Target, a carboxypeptidase regulatory-like domain-containing protein from Bordetella: MSSRFHQAKLACVAVAMLVASGAAWSQDGKPEVRTLGAISYVSGGVGHEEVTYMRSISSQYNLQLLFALSDGGAYVSDVDVRIKSESGQELMAVKSDGPMFYAKLPAGTYEVTATYGGKPQTRKATVADKGAASMKFSWAGPT

Starting binder, a nanobody: DVQLQASGGGSVQAGGSLRLSCVASQNLDDFFELGWYRQVPGSQRERVALIFAQFTFYAGSVEGRFTISRDNAKNSIYLQMNNLKPEDSAVYYCRAVLKKVYWGQGTQVTVSS

A model of the two together, with the target as the first chain:
Amino acid sequence: MSSRFHQAKLACVAVAMLVASGAAWSQDGKPEVRTLGAISYVSGGVGHEEVTYMRSISSQYNLQLLFALSDGGAYVSDVDVRIKSESGQELMAVKSDGPMFYAKLPAGTYEVTATYGGKPQTRKATVADKGAASMKFSWAGPT
Amino acid sequence: DVQLQASGGGSVQAGGSLRLSCVASQNLDDFFELGWYRQVPGSQRERVALIFAQFTFYAGSVEGRFTISRDNAKNSIYLQMNNLKPEDSAVYYCRAVLKKVYWGQGTQVTVSS
Repeated sequence: MSSRFHQAKLACVAVAMLVASGAAWSQDGKPEVRTLGAISYVSGGVGHEEVTYMRSISSQYNLQLLFALSDGGAYVSDVDVRIKSESGQELMAVKSDGPMFYAKLPAGTYEVTATYGGKPQTRKATVADKGAASMKFSWAGPT
Repeated sequence: DVQLQASGGGSVQAGGSLRLSCVASQNLDDFFELGWYRQVPGSQRERVALIFAQFTFYAGSVEGRFTISRDNAKNSIYLQMNNLKPEDSAVYYCRAVLKKVYWGQGTQVTVSS
């Protein structure tokens, strides 16, 4: 199912990508890489297969985020991710599909805000063309 | 079934170091989470360190002193413990998660003041 399948899926997904949700199904359990301006990003990590896939592609992304509850809590999804340039220009505002969120950014310093349960956390990330800035965002679990 | 065999515990003076090892019966990449927990008698097991994909986490009480690592060729995870304190005395268990949770048999760490 390797070369011919992924090319055929890409061709079918290209037609269905304008329908967005349908494209995700044609790639069955694999997080879809998306593009917004100069940024490519991907989110996933819901279940073992997605974690394995995300790990396998992590070297392609210079920003790598992980979302969890504090003190050994669960990994969380549906995190609002907002990335601003150092000058304050908003470059993206998207919702994570899983607890792992990767982005490929031009080298530079960015303000990354992750919001879960209405609680924002903001950190600066400095990324280079090589390597990755990895960071985790944690929130207190429910009481 | 998955088996985990922990070793490397022992007695050490405060300020000393120990390295724990845990050998899994299969490839470490099969697991989405690997880690070390510890337990003193009468308490719940508490998380010490874990690996999730390329990420690592540490309990606040050990951060900066302990390092978790893995060697896929040896199917092994390690816990390097530096600057040990009497409060670190416990039975240390390795843990791996696949479809269910697997535990090693434990290895005793005793730190004398």

The target's site combines helical residues (including H48, V51 and R55), strand residues (including Q64, L66, M100, Y102, S134 and K136) and loops carrying G47, G72, G73 and Y75. The nanobody meets it mainly through CDR1 and CDR2. Numbering is sequential along each chain, with no antibody scheme.

Every structure here, and every call on whether binding rises, falls or holds, comes from calculation rather than experiment. Each variant is compared with the parent, the best design up to that point.

## Variant 1

Q: What do F52G and A53V do in CDR2?

A: Computed binding goes down. The parent's F52 rests against target V51, L66, Y75 and M100, and A53 against target R55. The variant cannot be placed reliably. Losing the ring probably empties a hydrophobic patch, though valine may contribute.

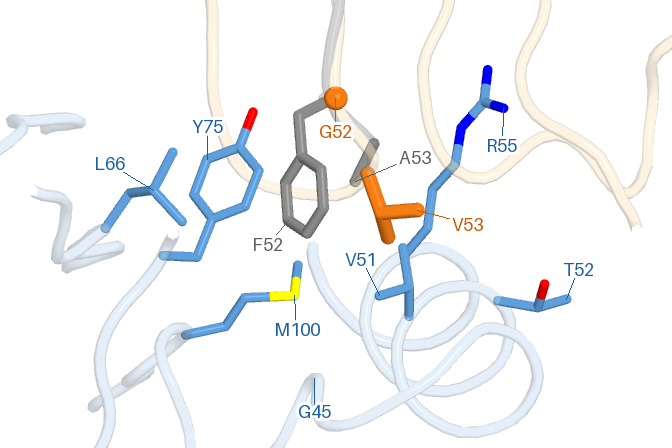
F52G and A53V laid onto the parent's pose near target V51, R55, L66, Y75 and M100, with old side chains gray, new ones orange and target residues blue. These views use one predicted model apiece and draw its polar contacts as dashes; a bond that most other predictions lack is treated as absent in the text.

## Variant 2

Q: How do D30N and F32Y fare in CDR1?

A: Computed binding holds steady, and the parent stays. Either residue at 30 only grazes target H48, while tyrosine keeps phenylalanine's contacts with target H48 and V51.

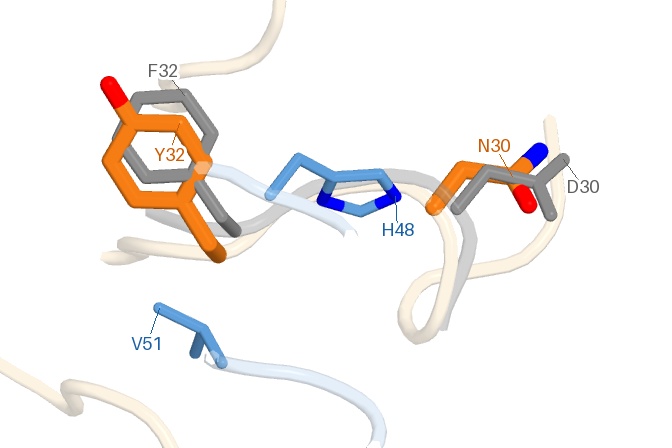
D30N and F32Y beside target H48 and V51.

## Variant 3

Q: What about E33Y with L50V?

A: The calculation disfavors the pair. In the parent, E33 hydrogen-bonds to target Y75 and L50 brushes it. The variant's position is uncertain, but trading a carboxylate for a bulky ring may spoil that bond.

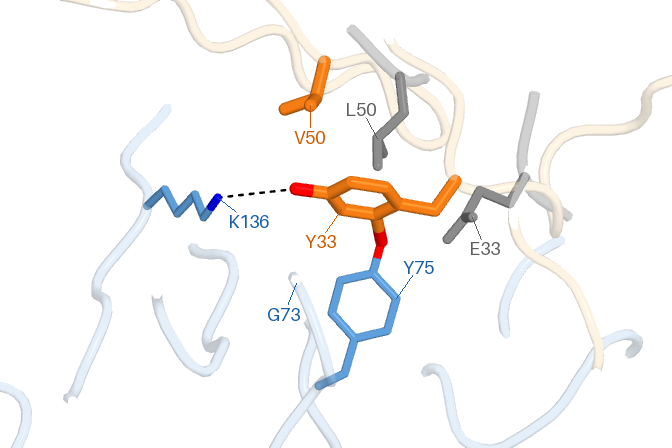
E33Y and L50V near target G73, Y75 and K136.

## Variant 4

Q: What follows from D29S and A53L?

A: Computed binding drops sharply, with no dependable pose. Both positions face target R55, with D29 forming a salt bridge and A53 lying against it. Serine gives up the complementary charge, a possible cause that this pair cannot isolate.

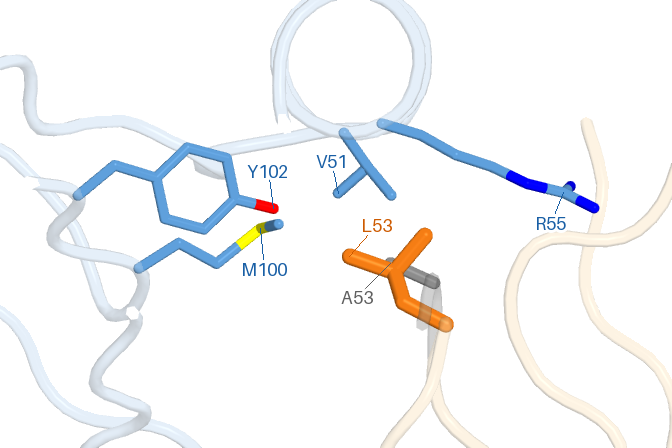
A53L near target V51, R55, M100 and Y102.

## Variant 5

Q: How does F57L in CDR2 do alongside K99R in CDR3?

A: Computed binding goes up, and this becomes the parent. Leucine keeps the ring's contacts with target L66 and K136, so an aliphatic side chain seems sufficient. Neither residue at 99 touches the target consistently. The contacts leave the gain unexplained.

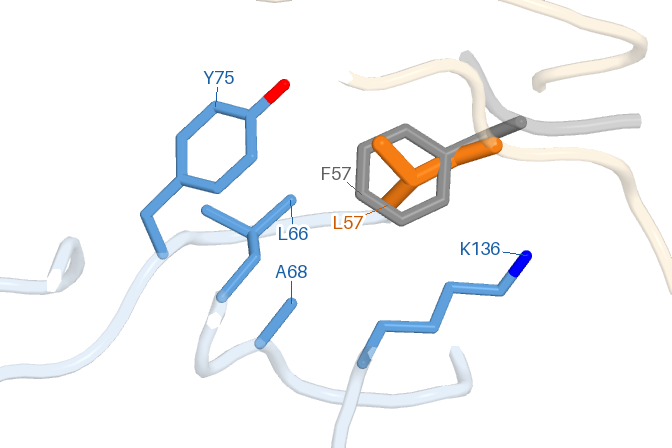
F57L beside target L66, A68, Y75 and K136.

## Variant 6

Q: What happens with L50W and L98G?

A: The calculation favors them, and both carry forward. Where L50 hardly reached target Y75, tryptophan hydrogen-bonds to it, while G98 gives up leucine's contact with target H48. A large ring with a polar NH plausibly suits the tyrosine, although the credit belongs to the pair.

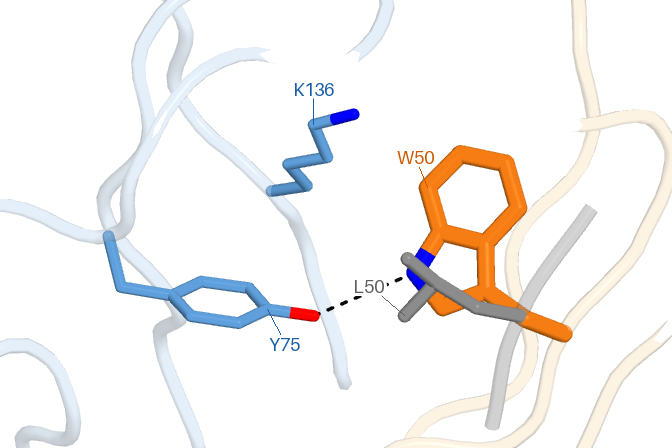
L50W beside target Y75 and K136.

## Variant 7

Q: And E33Q with W50S?

A: Computed binding falls. Serine still hydrogen-bonds to target Y75, but Q33 merely rests against it. Binder R47 gains bonds to the target backbone, while D29 loses its salt bridge to target R55. A hydrogen bond from position 50 is apparently not enough: tryptophan's bulk or glutamate's bond may matter too.

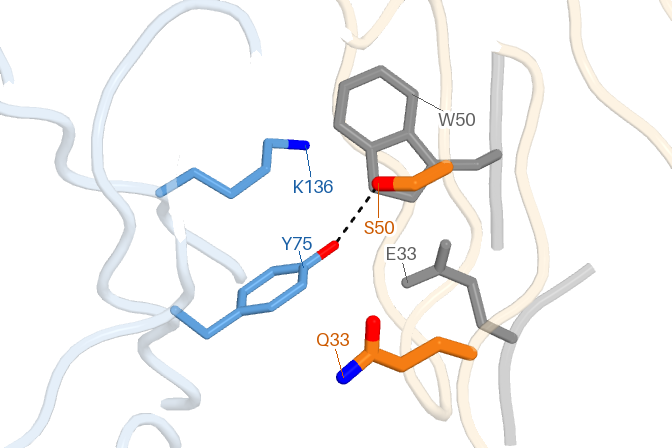
E33Q and W50S near target Y75 and K136.

## Variant 8

Q: What does F55A do alone?

A: It is strongly disfavored by the calculation. The parent's F55 spreads across target Q64, L65, L66, M100, Y102 and S134, and the variant has no trustworthy placement. A methyl group presumably cannot cover this broad strand surface.

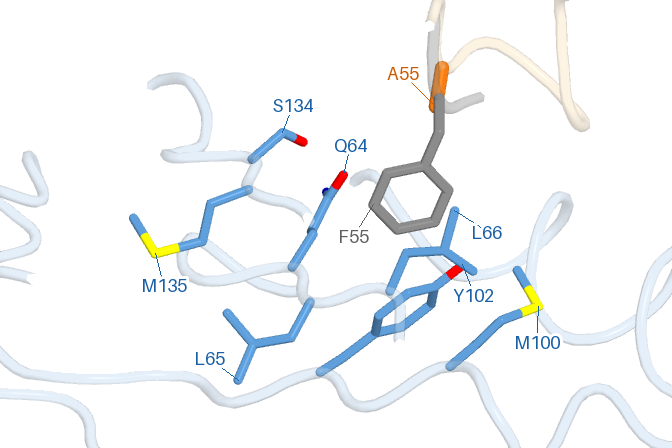
F55A laid onto the parent's pose near target Q64, L65, L66, M100, Y102 and S134.

## Variant 9

Q: How does F32P compare?

A: Computed binding is essentially unchanged, so F32 stays. Proline's nonpolar ring still meets target H48 and V51, suggesting that aromaticity is optional here. Elsewhere, binder W50 reaches target G72, and binder Q54 stops resting against target Y102.

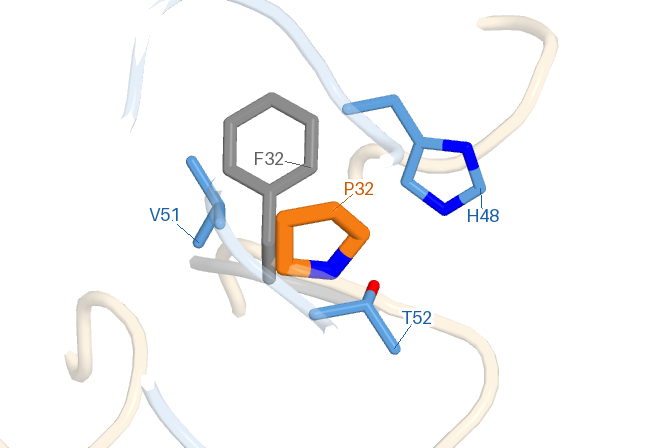
F32P beside target H48, V51 and T52.

## Variant 10

Q: What is the effect of F55N?

A: Computed binding plunges, and no clear pose emerges. Asparagine is larger than alanine, but its polar amide is probably a poor substitute for a ring lying over target L65, L66 and M100.

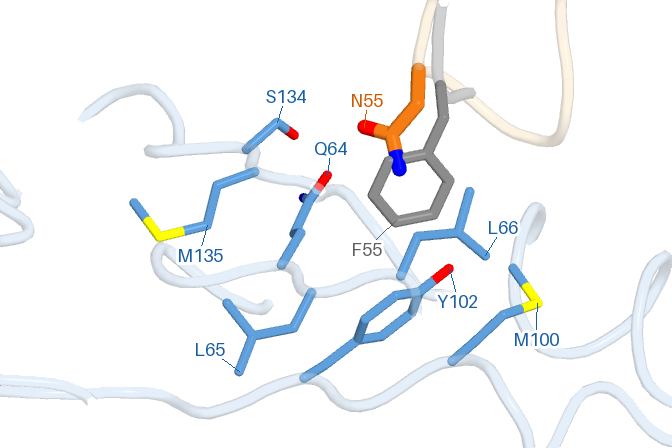
F55N laid onto the parent's pose near target Q64, L65, L66, M100, Y102 and S134.

## Variant 11

Q: Where do D30E and F52M lead?

A: The pair lowers computed binding. E30 skims target H48 as aspartate did, and M52 retains the contacts with target V51, L66, Y75 and M100. Those contacts don't explain the loss, though a flexible chain may fill the patch less well than a flat ring.

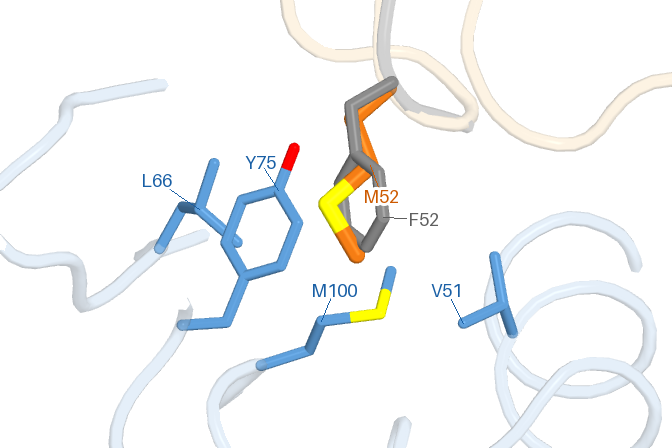
F52M among target V51, L66, Y75 and M100.

## Variant 12

Q: What does F32Y do by itself?

A: Computed binding rises, giving a new parent. Y32 keeps target H48 and V51 as neighbors. Elsewhere, binder R47 gains a hydrogen bond to target Y75 and binder R99 meets target H48, while F55 loses touch with target M100. The benefit may therefore be indirect. The neutral result in variant 2 involved both D30N and an earlier parent.

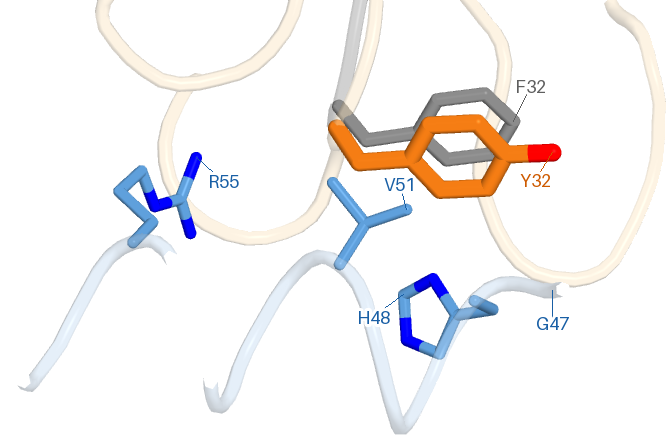
F32Y near target G47, H48, V51 and R55.

## Variant 13

Q: How do D30R and F55L fare?

A: Computed binding goes far down, leaving the pose unresolved. Leucine is hydrophobic but may cover target Q64, L65 and L66 less fully than the ring. The charge reversal at 30, on the fringe of target H48, could also contribute.

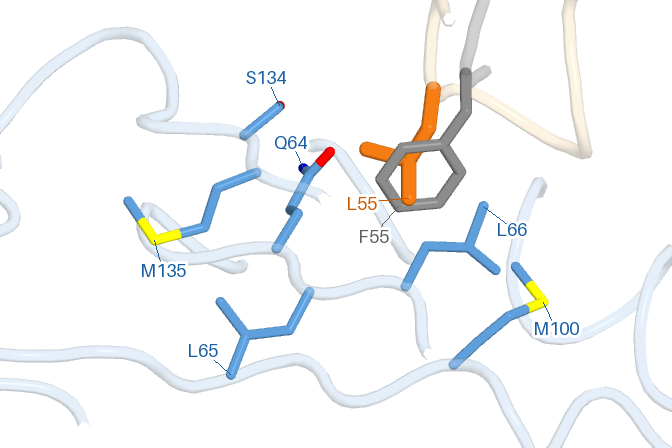
F55L near target Q64, L65, L66 and M100.

## Variant 14

Q: What about A53L alone?

A: The calculation sees little difference, and A53 stays. Leucine keeps the contact with target R55 and adds target M100. Binder Q54 swaps a hydrogen bond from target Y102 to S134, and binder R47 loses its bonds to target G72 and Y75. This tolerance points toward D29S as the trouble in variant 4, though the parents differ.

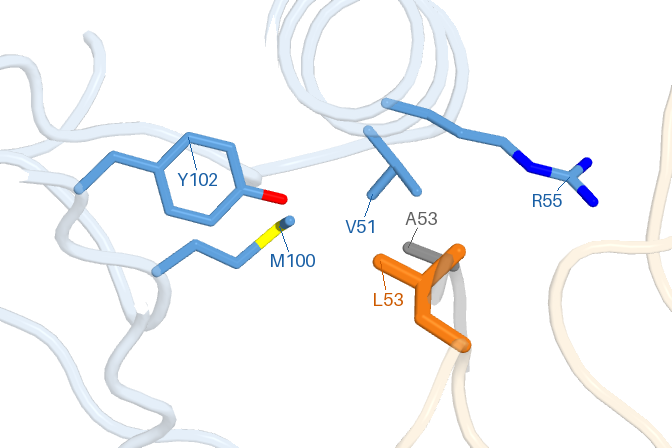
A53L beside target V51, R55, M100 and Y102.

## Variant 15

Q: What comes of D30A with A53P?

A: The calculation heavily disfavors them and finds no reliable placement. D30 only grazed target H48, whereas A53 sits against target R55. Since leucine fits at 53, proline's backbone constraint is a likelier problem than its size, but D30A cannot be excluded.

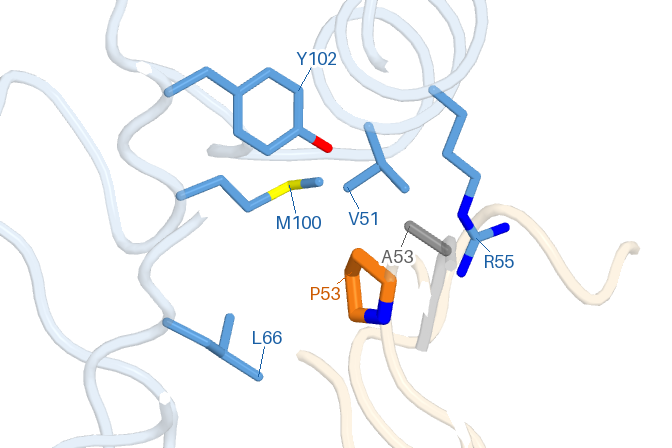
A53P near target V51, R55, L66, M100 and Y102.

## Variant 16

Q: How do F55W and K100N compare?

A: Computed binding stays level, so the parent is kept. Tryptophan preserves the contacts with target Q64, L65 and L66, adds M100 and hydrogen-bonds to S134, while binder L57 loses target L66. Binder position 100 makes no lasting contact either way. Another large aromatic seems acceptable at 55.

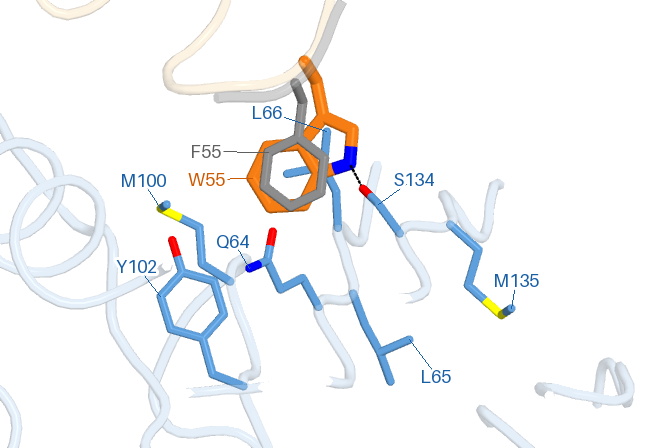
F55W against target Q64, L65, L66, M100 and S134.

## Variant 17

Q: What do F52Y and F55L do together?

A: Computed binding falls steeply, and the binder's location is unclear. Both parent rings touch target L66. Tyrosine may push a hydroxyl into a largely nonpolar patch, and leucine again removes the ring at 55. Both F55L variants fare badly, but neither isolates it.

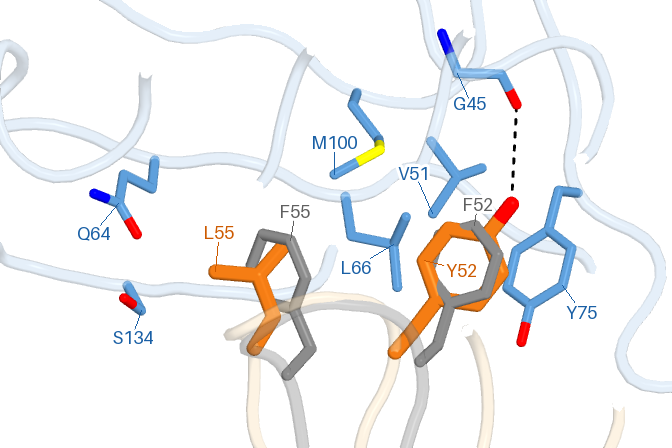
F52Y and F55L near target V51, Q64, L66, Y75 and M100.

## What the target wants

The best design is variant 12, carrying F32Y, L50W, F57L, L98G and K99R: DVQLQASGGGSVQAGGSLRLSCVASQNLDDFYELGWYRQVPGSQRERVAWIFAQFTLYAGSVEGRFTISRDNAKNSIYLQMNNLKPEDSAVYYCRAVGRKVYWGQGTQVTVSS

Its computed binding is far above that of the start, and its modelled interface is moderately confident.

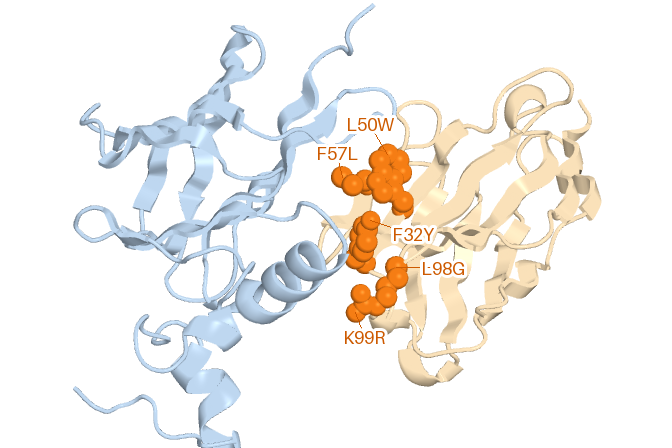
The final complex, with the target pale blue, the binder pale orange and side chains that differ from the start as orange spheres.

The predictions favor an aromatic core in CDR2. Position 55 needs a large ring, phenylalanine or tryptophan, over target Q64, L65 and L66. Position 52 does best as phenylalanine against target V51, L66, Y75 and M100, although it was only changed in pairs. Leucine suffices at 57, and alanine or leucine at 53.

Around that core, the favored design hydrogen-bonds to target Y75 through E33, R47 and W50, and to target Q64 and Y102 through Q54. Y32 covers target H48 and V51. D29 is worth keeping near target R55, though its final contact is a backbone hydrogen bond rather than the original salt bridge.

The clearest thing to avoid is a small or polar side chain at 55. With less certainty, the predictions also discourage leucine there, proline at 53, and replacing D29, E33, W50 or F52.